Client: The target is a HotDog ACOT-type domain-containing protein from Sphingomonadales. Its site spans strands, neighbouring helices and loops, and the binder is a 63-residue minibinder.

Target: MPTEGNPYGVAFGGWLMAQMAQAGGALAAQHSKHQSVVVGANDVRFGHPVEIGDELSVYAEFSKIGRSSMTVDVEAFRRDRHEDEMTKAASGVYTFVAVDRDGKPVQVPALD

Starting binder: MPTFSFEELKNDGNRLRIQLDLSDPKNPTVKVSSKDPYVRAHAREFRKSHKEYIKELLKAKKQ

Co-folded model of the target and the binder:
């Protein structure tokens, strides 16, 4: 049965969420100096589709840092390369936990 | 009140920008606002994920 999540739409949404997780994960890894795992993604909303030929910009910013967890606000914007205006493609709140090479949580620095 | 012009976003440790240019799907370019080795490693994965996305689109068109 057709659903609003056809295979192409689901794959596209999943792909974009993966790019958002990569950006948040990079910020988290830079802060913690450890690899991290995604433990949650909340309030994910999709806007304008990202198309081949677009410029995609993904912005990540800490909103909360716990002992080993890091909450990151992530926004993705796309721009037709022939135009100046960026349009929101997605937003979400990602949570990462810093882990050692055995997968055990490790303490991360506090935000200044 | 979104801030859309992030070309000048400085690496202050609290924020990060990753930009992917999809104008050439065979050779996407990735720009990051940090020189940290962990960030650079993630930029490589960002580019790889885009190539896989293109593969999935091409498979879908053959169905």

Consultant: All the structures and outcomes here are computed predictions, untested by experiment. At the start, the binder's strand pairs backbone to backbone with target L56, V58 and A60, while its helix lies against the target's helical surface.

Client: Every swap is in the binder. What does A60->E do to target engagement?

Consultant: Probably weaker engagement, so the start stays. Near the end of the binder's helix, A60 rests against target Y8 and hydrogen-bonds to it through the backbone. The mutant has no reliable pose, so a poor fit for the larger, charged glutamate is only a guess.

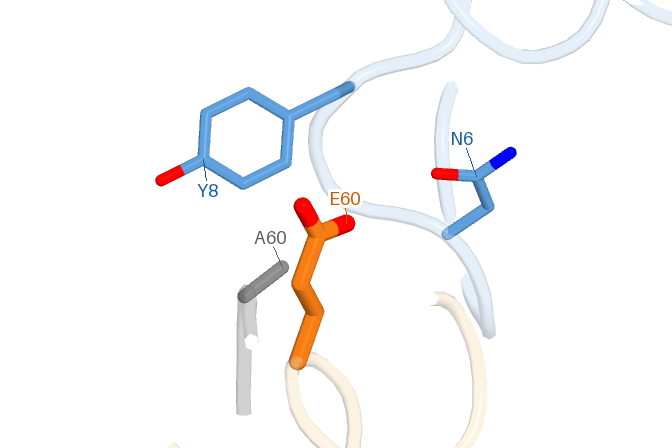
A60->E near target N6 and Y8, with the old side chain gray, the new one orange and target residues blue. Only one of the repeated predictions is pictured each time, with dashes for its possible hydrogen bonds; only those that persist from model to model count as bonds in the text.

Client: Does T3->P sacrifice binding strength?

Consultant: No, predicted strength improves, and P3 is carried forward. Threonine in this loop has no steady contact, whereas proline settles against target Y59 and F77. Its nonpolar ring plausibly suits those aromatics. Binder S49 also gains hydrogen bonds to target W15 and Q19.

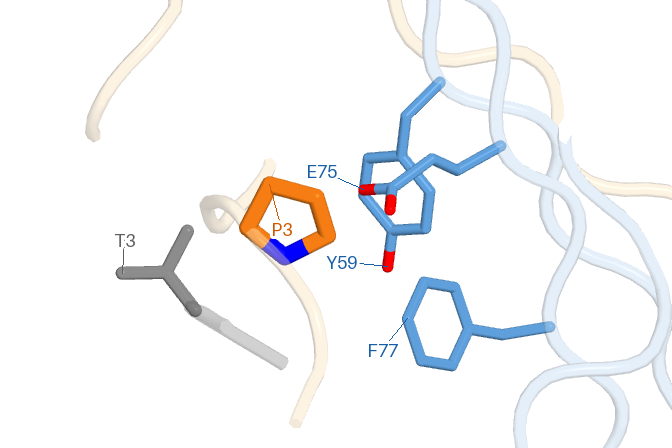
T3->P near target Y59, E75 and F77.

Client: Does the R17->L mutant show enhanced affinity over the best design so far?

Consultant: No, predicted affinity is comparable, so R17 stays. This strand arginine hydrogen-bonds to target S57 and Y59. Leucine lies against both without those bonds, so packing may be enough here.

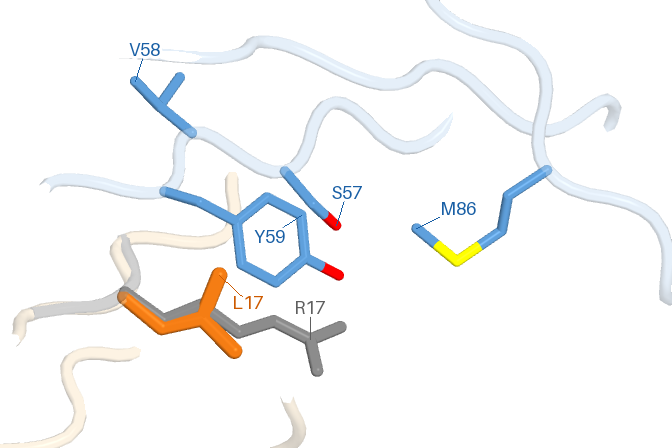
R17->L near target S57 and Y59.

Client: Tell me plainly whether P3->H helps or harms binding.

Consultant: It harms predicted binding greatly, so P3 stays. Histidine hydrogen-bonds to target E61 and E75 but gives up the packing against Y59 and F77. Polar bonds seem a poor substitute for covering that aromatic patch.

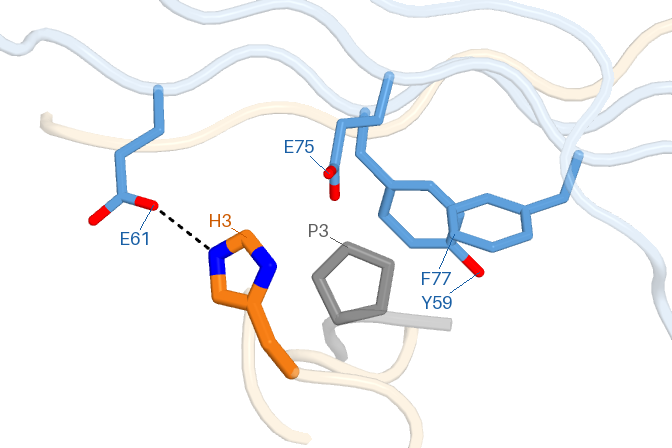
P3->H near target Y59, E61, E75 and F77.

Client: Consider N14->Y. Does it raise, lower or preserve binding?

Consultant: It lowers predicted binding and is dropped. Tyrosine keeps this loop's backbone bond to target F62, adds contact with L111 and bonds to the D112 backbone. Those added contacts don't explain the decline.

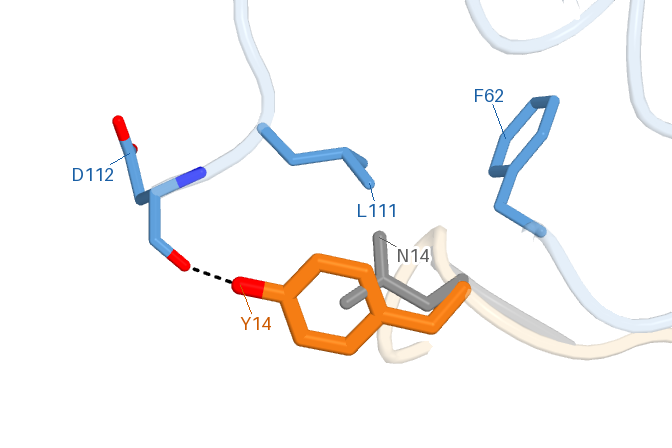
N14->Y near target F62, L111 and D112.

Client: Describe how the R15->P mutant binds compared with the best design so far.

Consultant: It is predicted to bind more weakly, so R15 stays. Both residues touch target E61, but neighbouring binder N14 loses its backbone pairing with target F62, bonding to it another way. Proline's constrained backbone probably distorts the start of the strand.

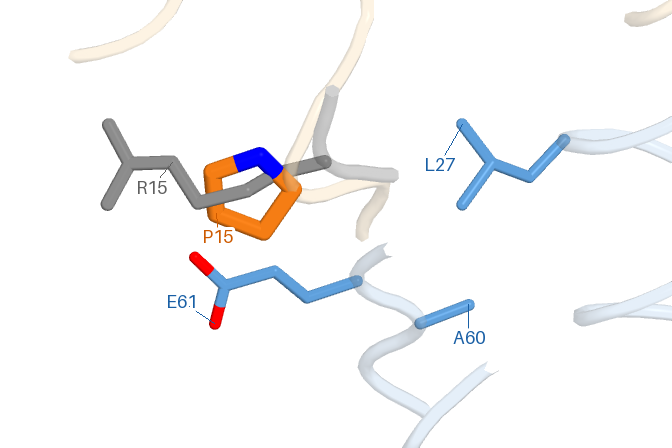
R15->P near target L27, A60 and E61.

Client: Predict the consequence of L22->N for target engagement.

Consultant: Probably far weaker engagement, so L22 stays. This loop leucine makes backbone bonds to target G53 and D54 and leans on D54. The mutant cannot be placed with confidence. A nonpolar side chain may be needed to seat the loop.

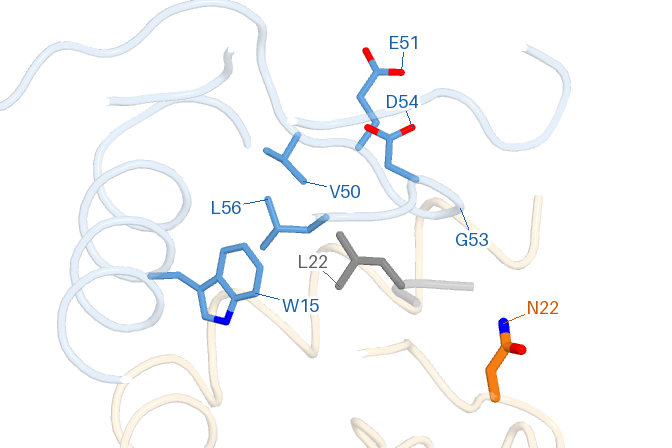
L22->N, laid onto the earlier design's pose, near target W15, G53, D54 and L56.

Client: Does Y38->L sacrifice binding strength?

Consultant: No, predicted strength is preserved, though Y38 stays. Leucine in this helix position still meets target A29 and K33, but loses the contact with H34 and the bond to K33's backbone. Those extras appear dispensable.

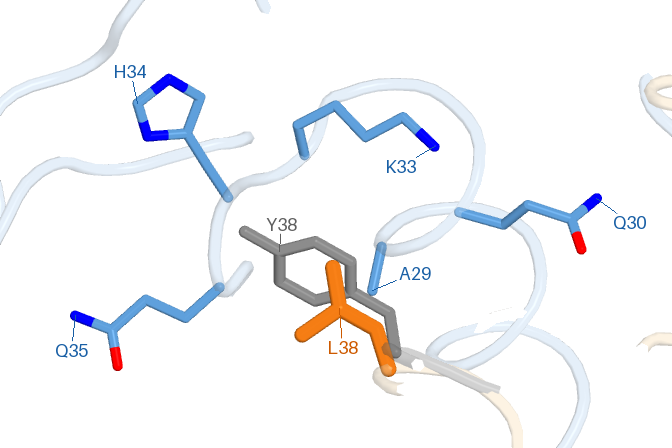
Y38->L near target A29, K33 and H34.

Client: Does the N14->T mutant show enhanced affinity?

Consultant: No, predicted affinity is diminished, and N14 stays. The backbone bond to target F62 survives. As with tyrosine, binder S49 loses its bond to target W15, but that also happens in harmless swaps. Perhaps asparagine adopts a loop shape that neither replacement takes easily.

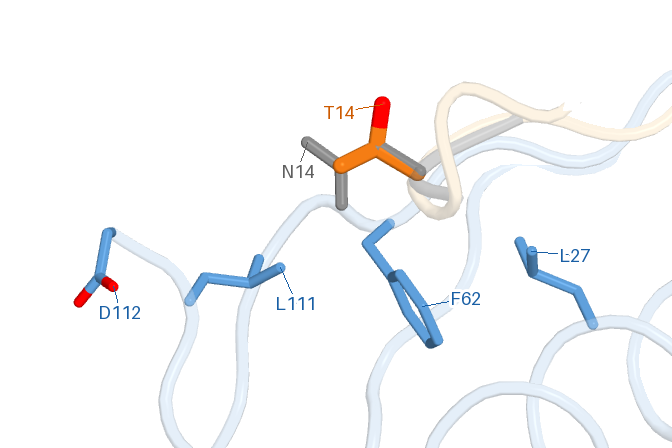
N14->T near target L27, F62, L111 and D112.

Client: Tell me plainly whether H50->A helps or harms.

Consultant: It helps predicted binding greatly, and A50 joins P3 in the best design so far. Histidine on this helix only grazes target W15, and alanine only grazes target W15 and Q19, so direct contacts explain little. Binder F46 gains a backbone bond to target Q19, and binder P25 regains contact with target I52. Removing bulk may let the helix settle better.

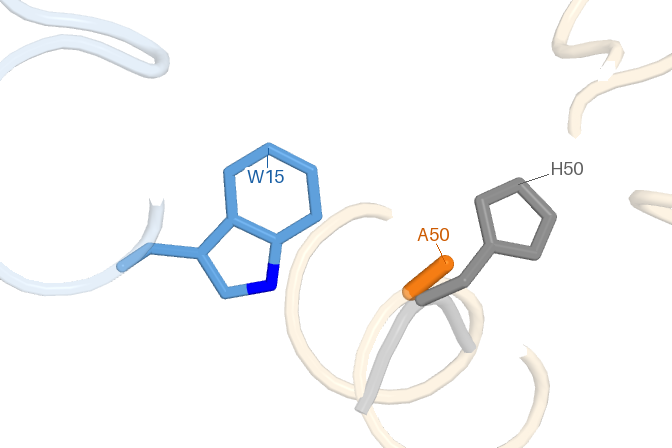
H50->A near target W15.

Client: Consider F46->M. Does it raise, lower or preserve binding?

Consultant: It raises predicted binding, and M46 is carried forward. Phenylalanine on the helix contacts target Q19 and V58, while methionine contacts target Q19 and Q22. A flexible nonpolar chain may follow the target's helix better than a rigid ring.

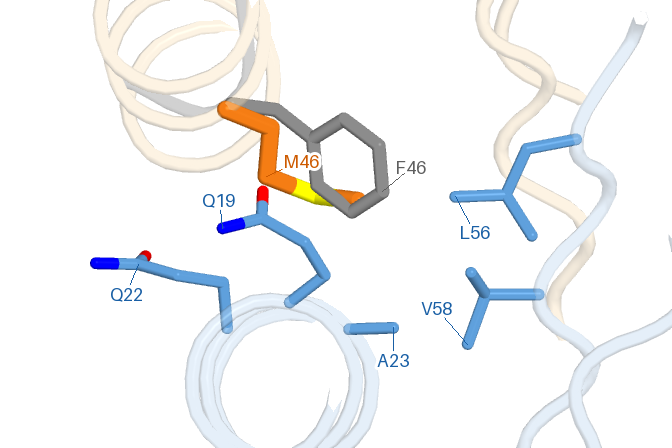
F46->M near target Q19, Q22 and V58.

Client: How does the D36->A mutant bind compared with the best design so far?

Consultant: It is expected to bind about as well, so D36 stays. Alanine keeps this loop's contact with target Q30 but loses the salt bridge to K33. Competition from water may make that charge pair worth little.

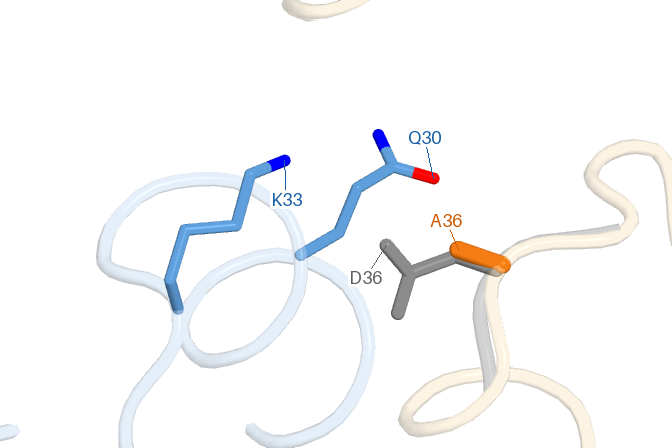
D36->A near target Q30 and K33.

Client: Predict the consequence of G13->P.

Consultant: Probably no change in engagement, and G13 stays. Either residue merely brushes target L27, Q30 and F62. The loop apparently tolerates stiffening here.

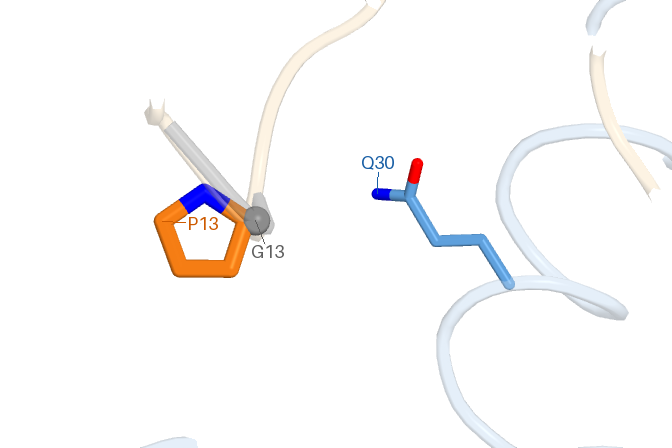
G13->P near target Q30.

Client: With A50 and M46 in place, does R17->L sacrifice strength?

Consultant: No, predicted strength is again preserved, and R17 stays. Leucine trades hydrogen bonds for packing against target S57 and Y59. Binder F4 also loses its backbone bond to target Y59, at no evident cost.

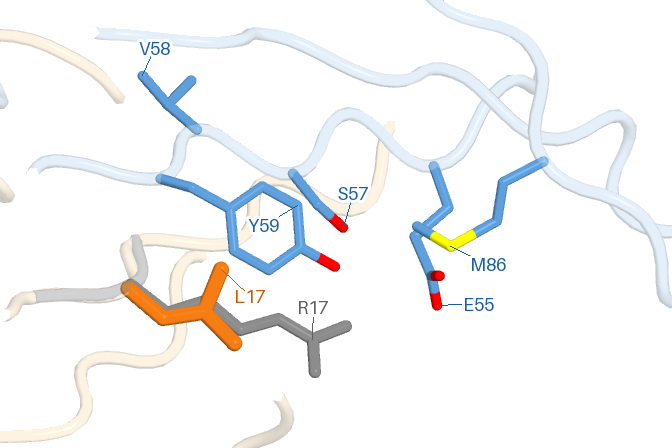
R17->L near target E55, S57, Y59 and M86.

Client: Does the I54->L mutant show enhanced affinity?

Consultant: No, modelled affinity is comparable, so I54 stays. Both side chains reach from the helix to target I52, suggesting that nonpolar bulk matters more than its branching.

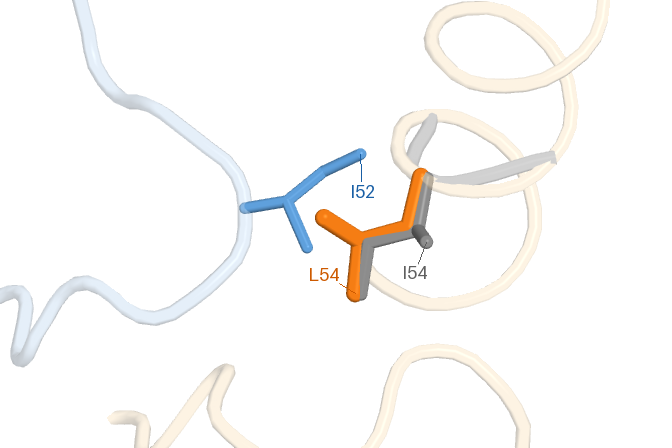
I54->L near target I52.

Client: Does Y53->H help or harm binding?

Consultant: Neither, really, in the predictions, so Y53 stays. This helix tyrosine lies against target F12 and W15 and bonds to the V50 backbone. Histidine keeps only the W15 contact, so a smaller ring may suffice.

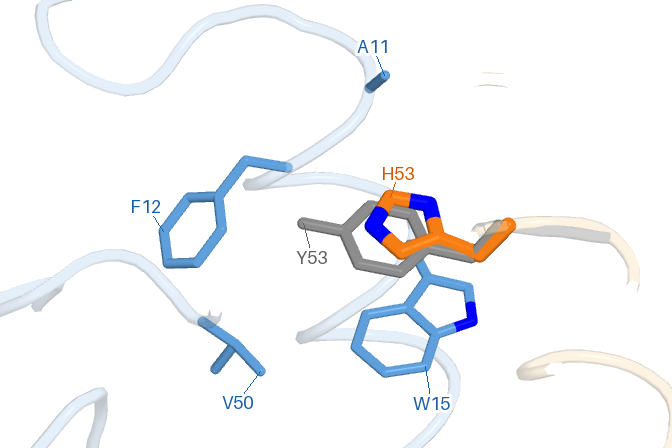
Y53->H near target F12, W15 and V50.

Client: Consider R17->E. Does it raise, lower or preserve binding?

Consultant: It preserves predicted binding and is not adopted. Glutamate still touches and hydrogen-bonds to target Y59, though the bond to S57 goes. With positive, neutral and negative residues faring alike, charge seems unimportant at this strand position.

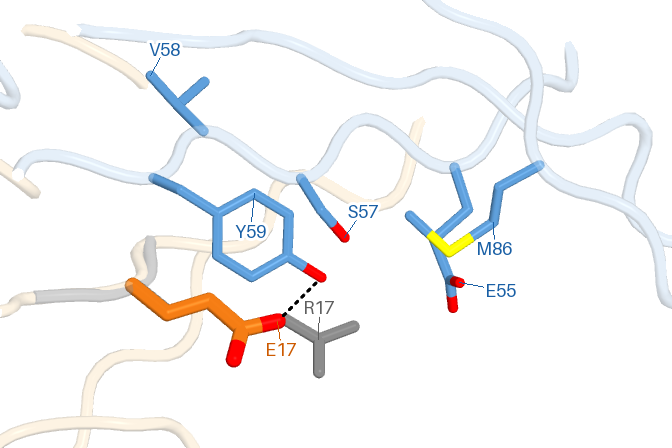
R17->E near target E55, S57 and Y59.

Client: Describe how the M1->N mutant binds by comparison.

Consultant: It is predicted to bind much like the best design so far, which keeps M1. Methionine at the chain's tip has no lasting contact, and asparagine scarcely reaches target F77, so there seems little to gain or lose.

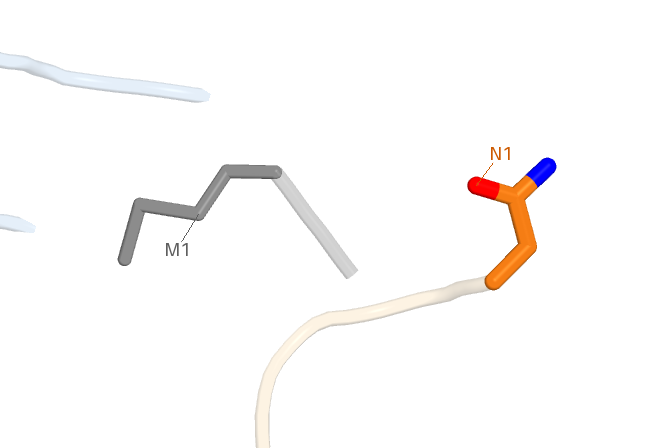
M1->N, with the old binder laid onto the new pose and no target residue close enough to draw.

Client: What does G13->N do to engagement?

Consultant: Probably nothing, so G13 stays. Like glycine and proline, asparagine only skims target L27, Q30 and F62, which suggests a permissive loop position.

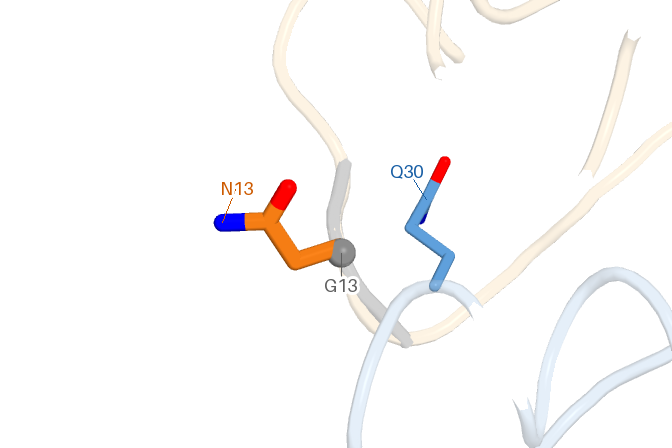
G13->N near target Q30.

Client: Which design comes out best overall?

Consultant: The one carrying T3->P, H50->A and F46->M. It is predicted to bind far better than the start, with a confidently modelled interface.

Final binder: MPPFSFEELKNDGNRLRIQLDLSDPKNPTVKVSSKDPYVRAHAREMRKSAKEYIKELLKAKKQ

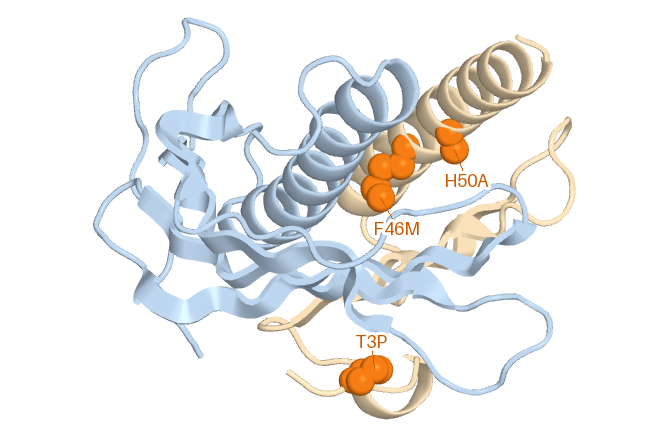
The final complex, with the target pale blue, the binder pale orange and side chains that differ from the start as orange spheres.

Client: What does this target want from a binder?

Consultant: The predictions favor backbone pairing from binder N14, L16, I18, L20 and L22 along target G53 to F62. Asparagine is preferred at 14 and leucine at 22, while the other three rest on contacts alone. They also favor proline at binder 3, against target Y59 and F77.

On the binder's helix, they favor flexible methionine at 46 against target Q19 and Q22, and small alanine at 50 beside target W15. Either ring tried at binder 53 serves against target W15, as does isoleucine or leucine at binder 54 against target I52. Binder positions 1, 13, 17, 36 and 38 tolerate the swaps tried.

In the binder, the predictions advise against histidine at 3, tyrosine or threonine at 14, proline in the strand at 15, polar asparagine at 22 and glutamate at 60. They also caution against chasing hydrogen bonds for their own sake, since fit appears to matter more on this surface.